Mutating an antibody against a HicB-like antitoxin

The starting design is an antibody Fv that lies across the strands, loops and a helix of a bacterial HicB-like antitoxin domain protein. The structures, and every gain or loss in binding, come from a computer model and are not measurements.

Target: MSLQDYTTVIRPDDNGTYVAYIPAITGCHAWGQTPDEARAELINVFAMIQEEYAEKGLPMPHDVELVIANAS

Starting design: VH: QVQLQESGPGLVAPSQSLSITCTVSGFSLTDYEINWVRQPPGKGLEWLGMIWNEVNLGYNSALKSRLSISKDNSKSQVFLKMNSLHTDDTARYYCARDFFYSFGYWGQGTTLTVSS VL: DIVLTQSPASLSASVGETVTITCRASGNVYKYLAWYQQKQGKSPQLLVYYASNLEDGVPSRFSGSGSGTQYSLKINSLQPDDFGSYYCQHQSGLQVTFGGGTKLEIK

A model of the two together, with the target as the first chain:
């Protein structure tokens, strides 16, 4: 599975930063000062999580096809 | 103001079950991950688990057979349940909110003593 | 799972001294390494996140550094309020791990 197989969400948080996350994957979220920085860091976080799943012999979760609430 | 506050039974007998509540304010539980951490007297910190939603839920692998974390978004509450208590489960129990894969906000903690 | 080895386990120092605490990870933690201070009887407080970013309100005499598997917290010009316990922490997607702690005591 690659990052392109997942729905991602980006939102502002109450820390003055942006969080980017993949709803389908536990703990797959990243922060940045801008939306673009948060998205770029999510690439690094996804790679770290992919490696963790591979080391544990676990399949990556399937994407959750639902909610793009910010797409309205 | 972001705040977290733990409440629990204080004293529980061995083999019984624990239920601790983390009540939060100043933010929506739908948007943030809550983590549970404990600290036995005079010892270090031990992570127990975390919840964001039913898909984003995880447990310390050594304890997962005894742990259950759930929440009620409308009440702003997160619940930690632990079964089959041992005296080794005596500790201060904290809930904390995540920030950059760290914990920026912590509750004051609540002490659990497991004793007959 | 990642194991964090903190050293030293305890440290005595005088006000005004500079100290360094280290945290070694058993594998790459991608700078997702945080430092906490805990004073006796209190909750932990975040000092440093993402290896080197100071949390708001933390004095600039604290600094974090490191990459890969090797990380450090440095405290310049120790103040009386700095004595207590220090923990490093890493979070992956599936697990969170703390170091064993470093107790910093006044000499």
């Amino acid at each position: 599975m690659s990052l392109q197989d997942y729905t991602t969400v980006i939102r502002p948080d109450d820390n003055g930063t942006y969080v980017a996350y993949i709803p389908a994957i536990t703990g797959c979220h990243a922060w940045g000062q801008t939306p673009d920085e948060a998205r770029a860091e999510l690439i690094n976080v996804f790679a770290m999580i992919q490696e963790e799943y591979a080391e544990k012999g676990l399949p990556m979760p399937h994407d959750v096809e639902l909610v793009i609430a910010n797409a309205s | 103001q972001v705040q977290l506050q733990e409440s629990g039974p204080g004293l529980v007998a061995p083999s019984q079950s624990l239920s601790i509540t983390c009540t939060v304010s100043g933010f929506s539980l739908t948007d943030y991950e809550i983590n549970w951490v404990r600290q036995p007297p005079g010892k270090g910190l031990e992570w127990l688990g975390m919840i964001w939603n039913e898909v984003n839920l995880g447990y310390n692998s050594a304890l997962k057979s005894r742990l259950s974390i759930s929440k009620d978004n409308s009440k702003s509450q997160v619940f930690l349940k632990m079964n089959s208590l041992h005296t080794d489960d005596t500790a201060r129990y904290y809930c904390a909110r995540d920030f950059f894969y760290s914990f920026g906000y912590w509750g004051q903690g609540t002490t659990l003593t497991v004793s007959s | 799972d990642i194991v964090l080895t903190q050293s030293p386990a305890s440290l005595s120092a005088s006000v005004g001294e500079t100290v360094t605490i280290t945290c070694r990870a058993s594998g790459n933690v991608y700078k997702y390494l945080a430092w906490y201070q805990q004073k006796q009887g209190k909750s932990p407080q975040l000092l440093v996140y993402y290896a080197s970013n100071l949390e708001d309100g933390v004095p600039s005499r604290f600094s974090g550094s490191g990459s890969g598997t090797q990380y450090s917290l440095k405290i310049n010009s120790l103040q009386p309020d700095d004595f207590g316990s220090y923990y490093c922490q890493h979070q992956s997607g599936l697990q969170v791990t703390f170091g064993g702690g470093t107790k910093l005591e006044i000499k």

Numbering runs sequentially along each chain, without an antibody numbering scheme. Antibody residues are marked heavy or light, and all others belong to the target.

Heavy CDR-H1 meets R11, D13 and D14, while CDR-H2 lies against Y21, P23, T26 and H29. CDR-H3 reaches from D14 across W31 to the helix at V45 and M48. The light chain follows that helix from E41 to K56.

1. Q: What does E to D at heavy position 54, in CDR-H2, do? A: It is expected to hurt. Heavy E54 has no lasting contact with the target, yet the shorter acid leaves the model without a reliable pose. The contacts do not explain why.

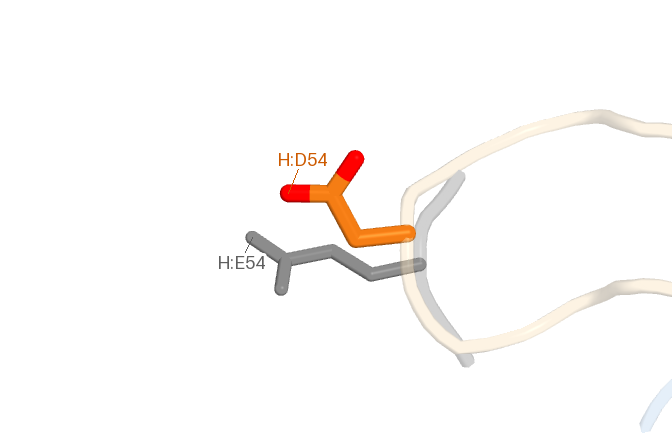
E to D at heavy position 54, laid onto the earlier pose, with the old side chain gray, the new one orange and no target residue (blue in other close-ups) near enough to draw. Here and below, any dashes link polar atoms that lie close in one sampled model; only those that persist from model to model count as bonds in the text.

2. Q: How does L to Y at light position 94, in CDR-L3, fare? A: This is expected to hurt badly. Light L94 rests against E52, Y53 and K56, and its backbone hydrogen-bonds to E52. With tyrosine, no dependable pose emerges, perhaps because the rigid ring fits poorly there.

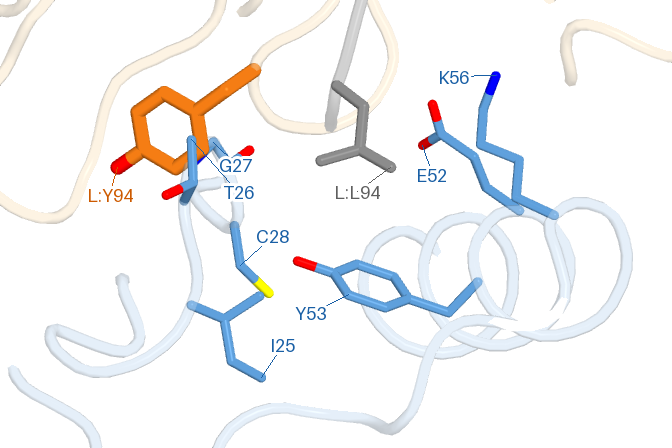
L to Y at light position 94, laid onto the earlier pose near E52, Y53 and K56.

3. Q: And G to H next door, at light position 93? A: A large loss of binding is predicted. Light G93 hydrogen-bonds to E52 through its backbone, while the histidine variant cannot be placed with confidence. The loop may depend on glycine's small size or flexibility.

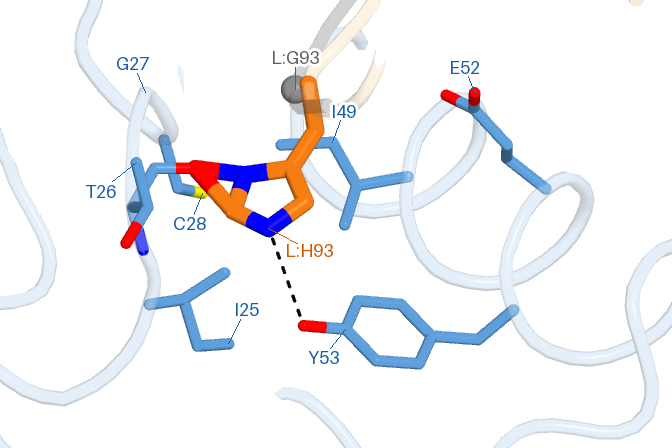
G to H at light position 93, with T26, I49, E52 and Y53.

4. Q: What about F to W at heavy position 100, in CDR-H3? A: It is expected to help. Phenylalanine touches only W31, whereas tryptophan also covers T17 and G32, and heavy Y105 gains a hydrogen bond to N15. The broader ring probably buries more of this surface. This variant becomes the best design so far.

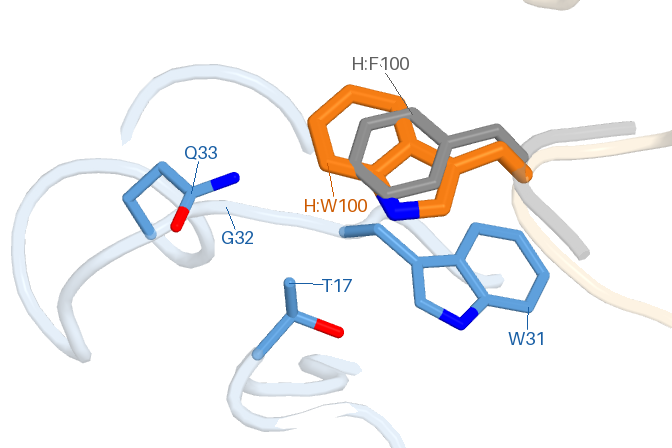
F to W at heavy position 100, with T17, W31 and G32.

5. Q: What follows from W to M at heavy position 52, in CDR-H2, with G to N at light position 93? A: The pair is expected to hurt severely. Methionine keeps tryptophan's contact with Y21 but loses H29. Light N93 retains the backbone bond to E52, touches I49 and hydrogen-bonds to Y53 and the T26 backbone. These additions do not rescue the variant, and either mutation could be responsible.

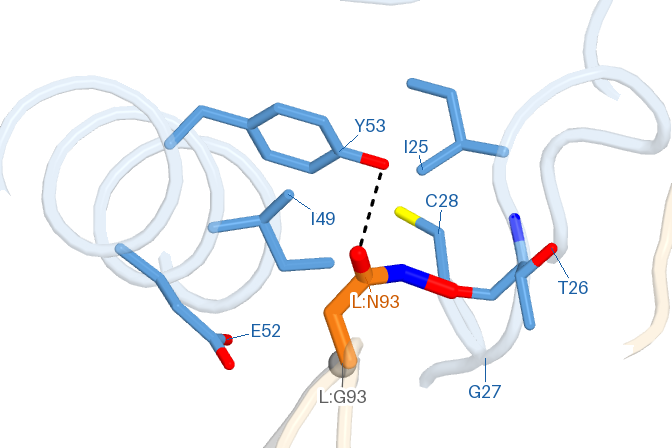
G to N at light position 93, with T26, I49, E52 and Y53.

6. Q: Suppose we combine W to F at heavy position 100 with L to Q at light position 94? A: Together they are expected to hurt. Heavy F100 gives up T17 and G32. Light Q94 hydrogen-bonds to Y53 and the T26 backbone, but both it and light G93 lose their backbone bonds to E52. Undoing the earlier gain at heavy position 100 might account for the result, so glutamine's share is unclear.

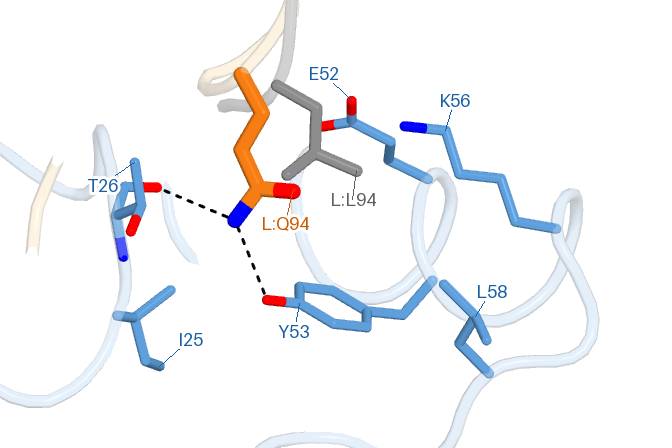
L to Q at light position 94, with T26, E52, Y53 and K56.

7. Q: How about W to L at heavy position 52 with L to N at light position 94? A: This combination is expected to hurt greatly. Heavy L52 holds neither Y21 nor H29. Light N94 leaves E52, Y53 and K56 for T26, and light G93 loses its bond to E52. Hydrophobic packing shrinks at both sites, so neither can be singled out.

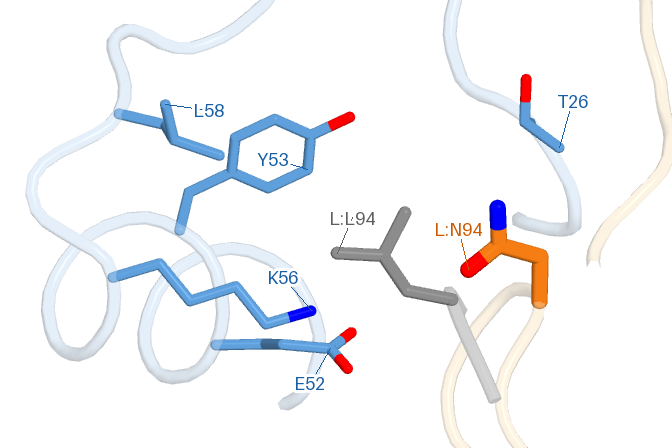
L to N at light position 94, with T26, E52, Y53 and K56.

8. Q: What comes of D to Q at heavy position 98, in CDR-H3? A: The model expects it to hurt. Glutamine still lies against W31 but lacks aspartate's hydrogen bond to H29. Heavy W100 also loses G32, and heavy Y105 loses N15. The short carboxylate may both suit the histidine and position the loop.

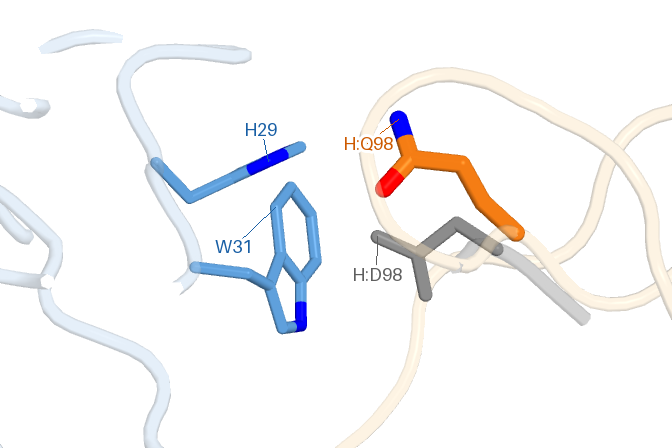
D to Q at heavy position 98, with H29 and W31.

9. Q: What if CDR-H3 takes F to I at heavy position 99 and W to F at heavy position 100? A: Weaker binding is predicted. Isoleucine touches N15, as phenylalanine does. Heavy F100 keeps T17 and W31 but loses G32, while heavy D98 and heavy Y101 slip off W31. Smaller side chains may cover this face less well, though isoleucine's own effect is unknown.

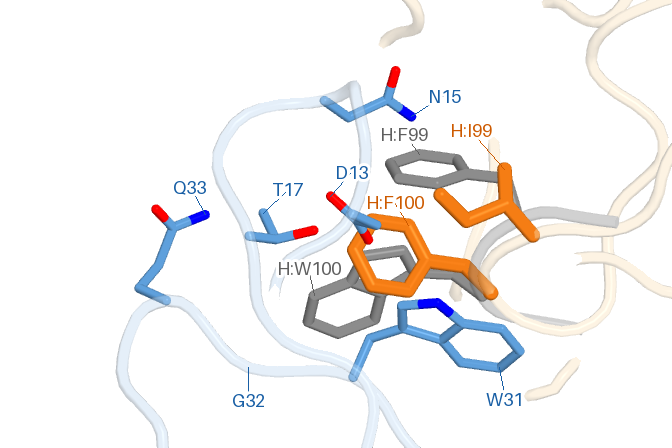
F to I at heavy position 99 and W to F at heavy position 100, with N15, T17, W31 and G32.

10. Q: Where does N to Y at heavy position 56, in CDR-H2, lead? A: It is expected to hurt a great deal. Heavy N56 sits against T26 and hydrogen-bonds to the backbone of P23 and T26. Tyrosine yields no trustworthy pose, suggesting that a bulky ring cannot replace a compact amide against this loop.

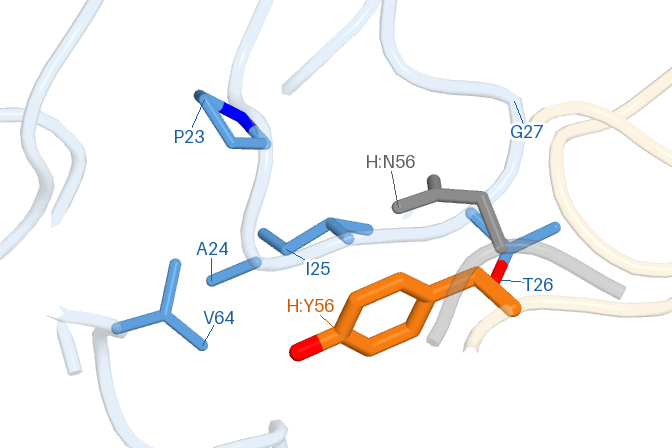
N to Y at heavy position 56, with P23, I25 and T26.

11. Q: What is the effect of Y to W at heavy position 101, in CDR-H3? A: This mutation is expected to help. Tryptophan keeps W31, V45 and M48, trades packing on G27 for H29, and moves the hydrogen bond from the G27 backbone to that of H29. Heavy W52 and heavy N53 also gain bonds to the P23 backbone. A hydrogen-bond donor on a broad ring plausibly suits this junction of strand and helix. The variant is now the best design so far.

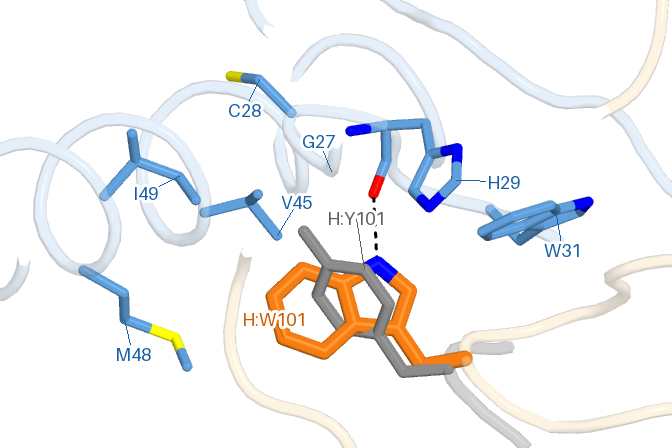
Y to W at heavy position 101, with G27, H29, W31, V45 and M48.

12. Q: On this background, what does W to F at heavy position 100 do alone? A: It is expected to hurt sharply. Here tryptophan hydrogen-bonds to T17 besides covering T17, W31 and G32. Phenylalanine, with no ring NH, retains only W31. The antibody shifts, and heavy Y32 loses R11 and D13 while the light chain gains helix contacts. Heavy W100 appears to anchor the pose.

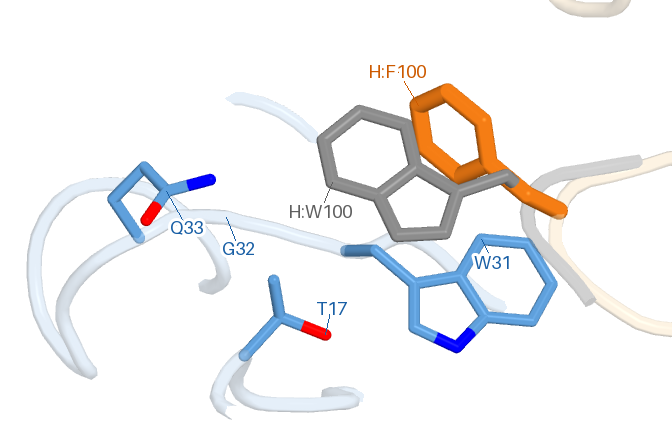
W to F at heavy position 100, with T17, W31 and G32.

13. Q: What about F to W at heavy position 99 together with W to R at heavy position 101? A: The pair is expected to help. Heavy W99 keeps phenylalanine's packing on N15 and W31, drops that on D13 and D14, and hydrogen-bonds to D13 and T17. Heavy R101 gives up M48 but keeps W31 and V45, bonding to H29 and the backbone of G27 and H29. Heavy E33 also gains a bond to H29. Added hydrogen bonding may explain the gain, though the credit cannot be divided. Both mutations enter the best design so far.

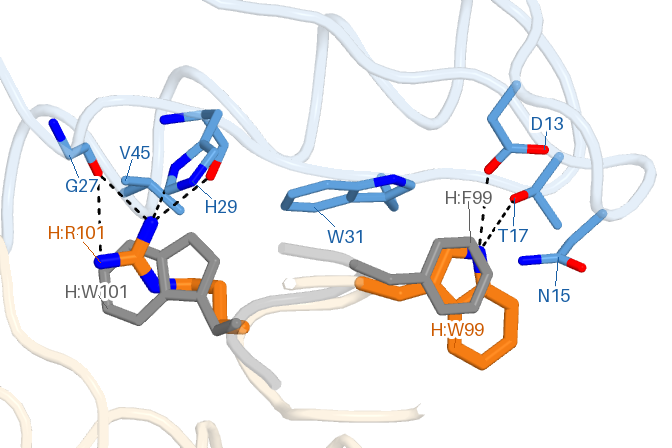
F to W at heavy position 99 and W to R at heavy position 101, with D13, T17, G27, H29 and W31.

14. Q: How does L to R at heavy position 57, in CDR-H2, turn out? A: It is expected to make little difference, and leucine stays. Either side chain only grazes T26, so the new charge probably has little to act on.

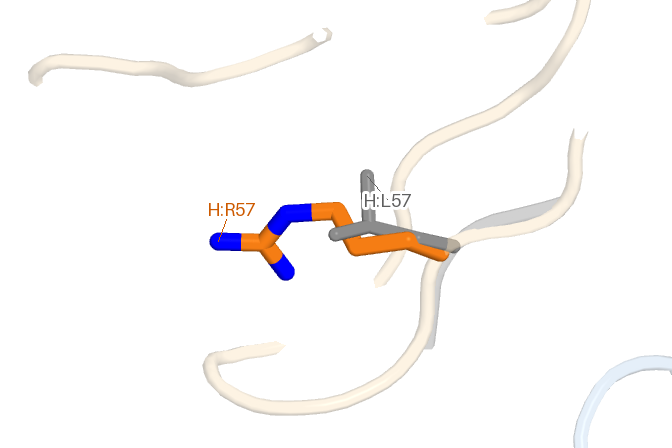
L to R at heavy position 57, with no target residue near enough to draw.

15. Q: What happens with Y to K at light position 32, in CDR-L1, and G to T at light position 93? A: A steep drop in binding is predicted. Light Y32 hydrogen-bonds to E41 and lies across E41, V45 and M48. Lysine keeps only V45 and turns to G27 and H29, without pairing with the acidic E41. Light T93 keeps the bond to E52 and adds T26, I49 and Y53. The pose moves, breaking CDR-H1 bonds to R11 and the D14 backbone. Either mutation could drive the shift.

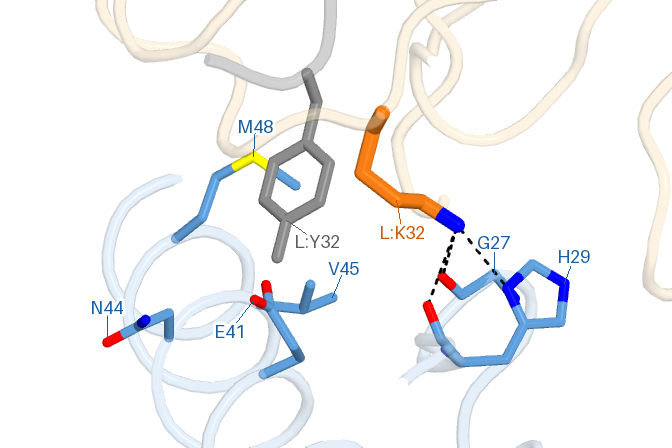
Y to K at light position 32, with G27, H29, E41, V45 and M48.

16. Q: And R to Y at heavy position 101? A: This is expected to hurt. Tyrosine keeps the bonds to the G27 and H29 backbone and reaches M48, but loses W31 and the bond to the H29 side chain. Heavy E33 loses its bond to H29, and heavy W100 loses T17. Arginine's long, flexible donor seems to support this network better.

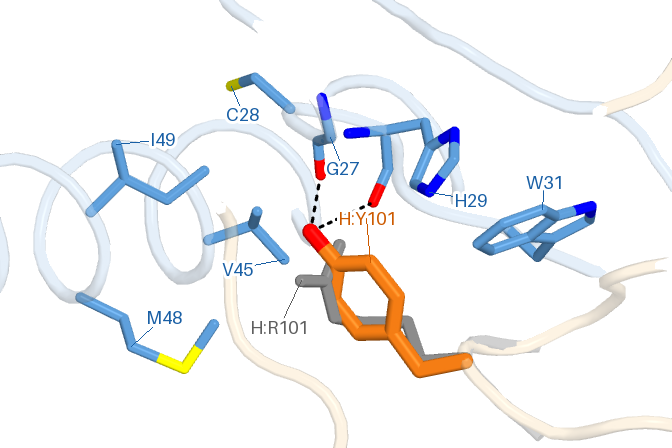
R to Y at heavy position 101, with G27, H29, W31, V45 and M48.

The best design overall is variant 13, which is predicted to bind far better than the start, with a confidently modelled interface. It differs only in heavy W99, heavy W100 and heavy R101.

Final design: VH: QVQLQESGPGLVAPSQSLSITCTVSGFSLTDYEINWVRQPPGKGLEWLGMIWNEVNLGYNSALKSRLSISKDNSKSQVFLKMNSLHTDDTARYYCARDWWRSFGYWGQGTTLTVSS VL: DIVLTQSPASLSASVGETVTITCRASGNVYKYLAWYQQKQGKSPQLLVYYASNLEDGVPSRFSGSGSGTQYSLKINSLQPDDFGSYYCQHQSGLQVTFGGGTKLEIK

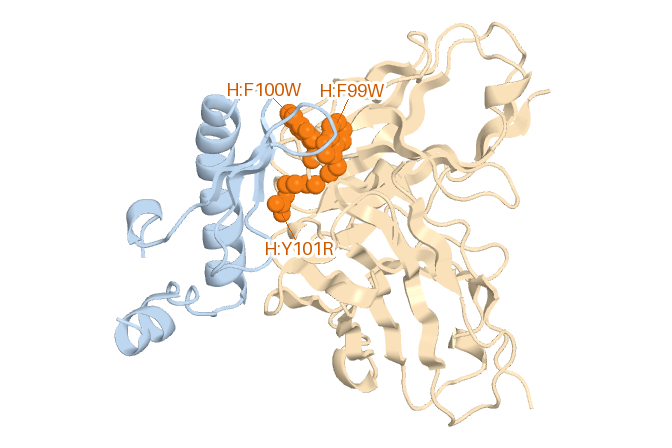
The final complex, with the target pale blue, the antibody pale orange and the changed side chains as orange spheres.

What does this target want? The predictions favor large CDR-H3 side chains that both pack and donate hydrogen bonds around T17, H29 and W31. Tryptophan at heavy position 100 has the firmest support. At heavy position 101, tryptophan and arginine each outperform tyrosine in their own backgrounds, while heavy W99 is supported only as arginine's partner.

They also favor keeping short polar side chains, with heavy D98 at H29 and heavy N56 at P23 and T26. Along the helix, they favor glycine at light position 93 and leucine at light position 94, whose backbones hold E52. Aromatic heavy W52 and light Y32 look worth keeping, although both are changed only in paired mutations.

The predictions argue against bulky rings at heavy position 56 and light positions 93 and 94, against phenylalanine at heavy position 100, and against shortening heavy E54. Extra contacts offer little assurance when existing anchors are lost.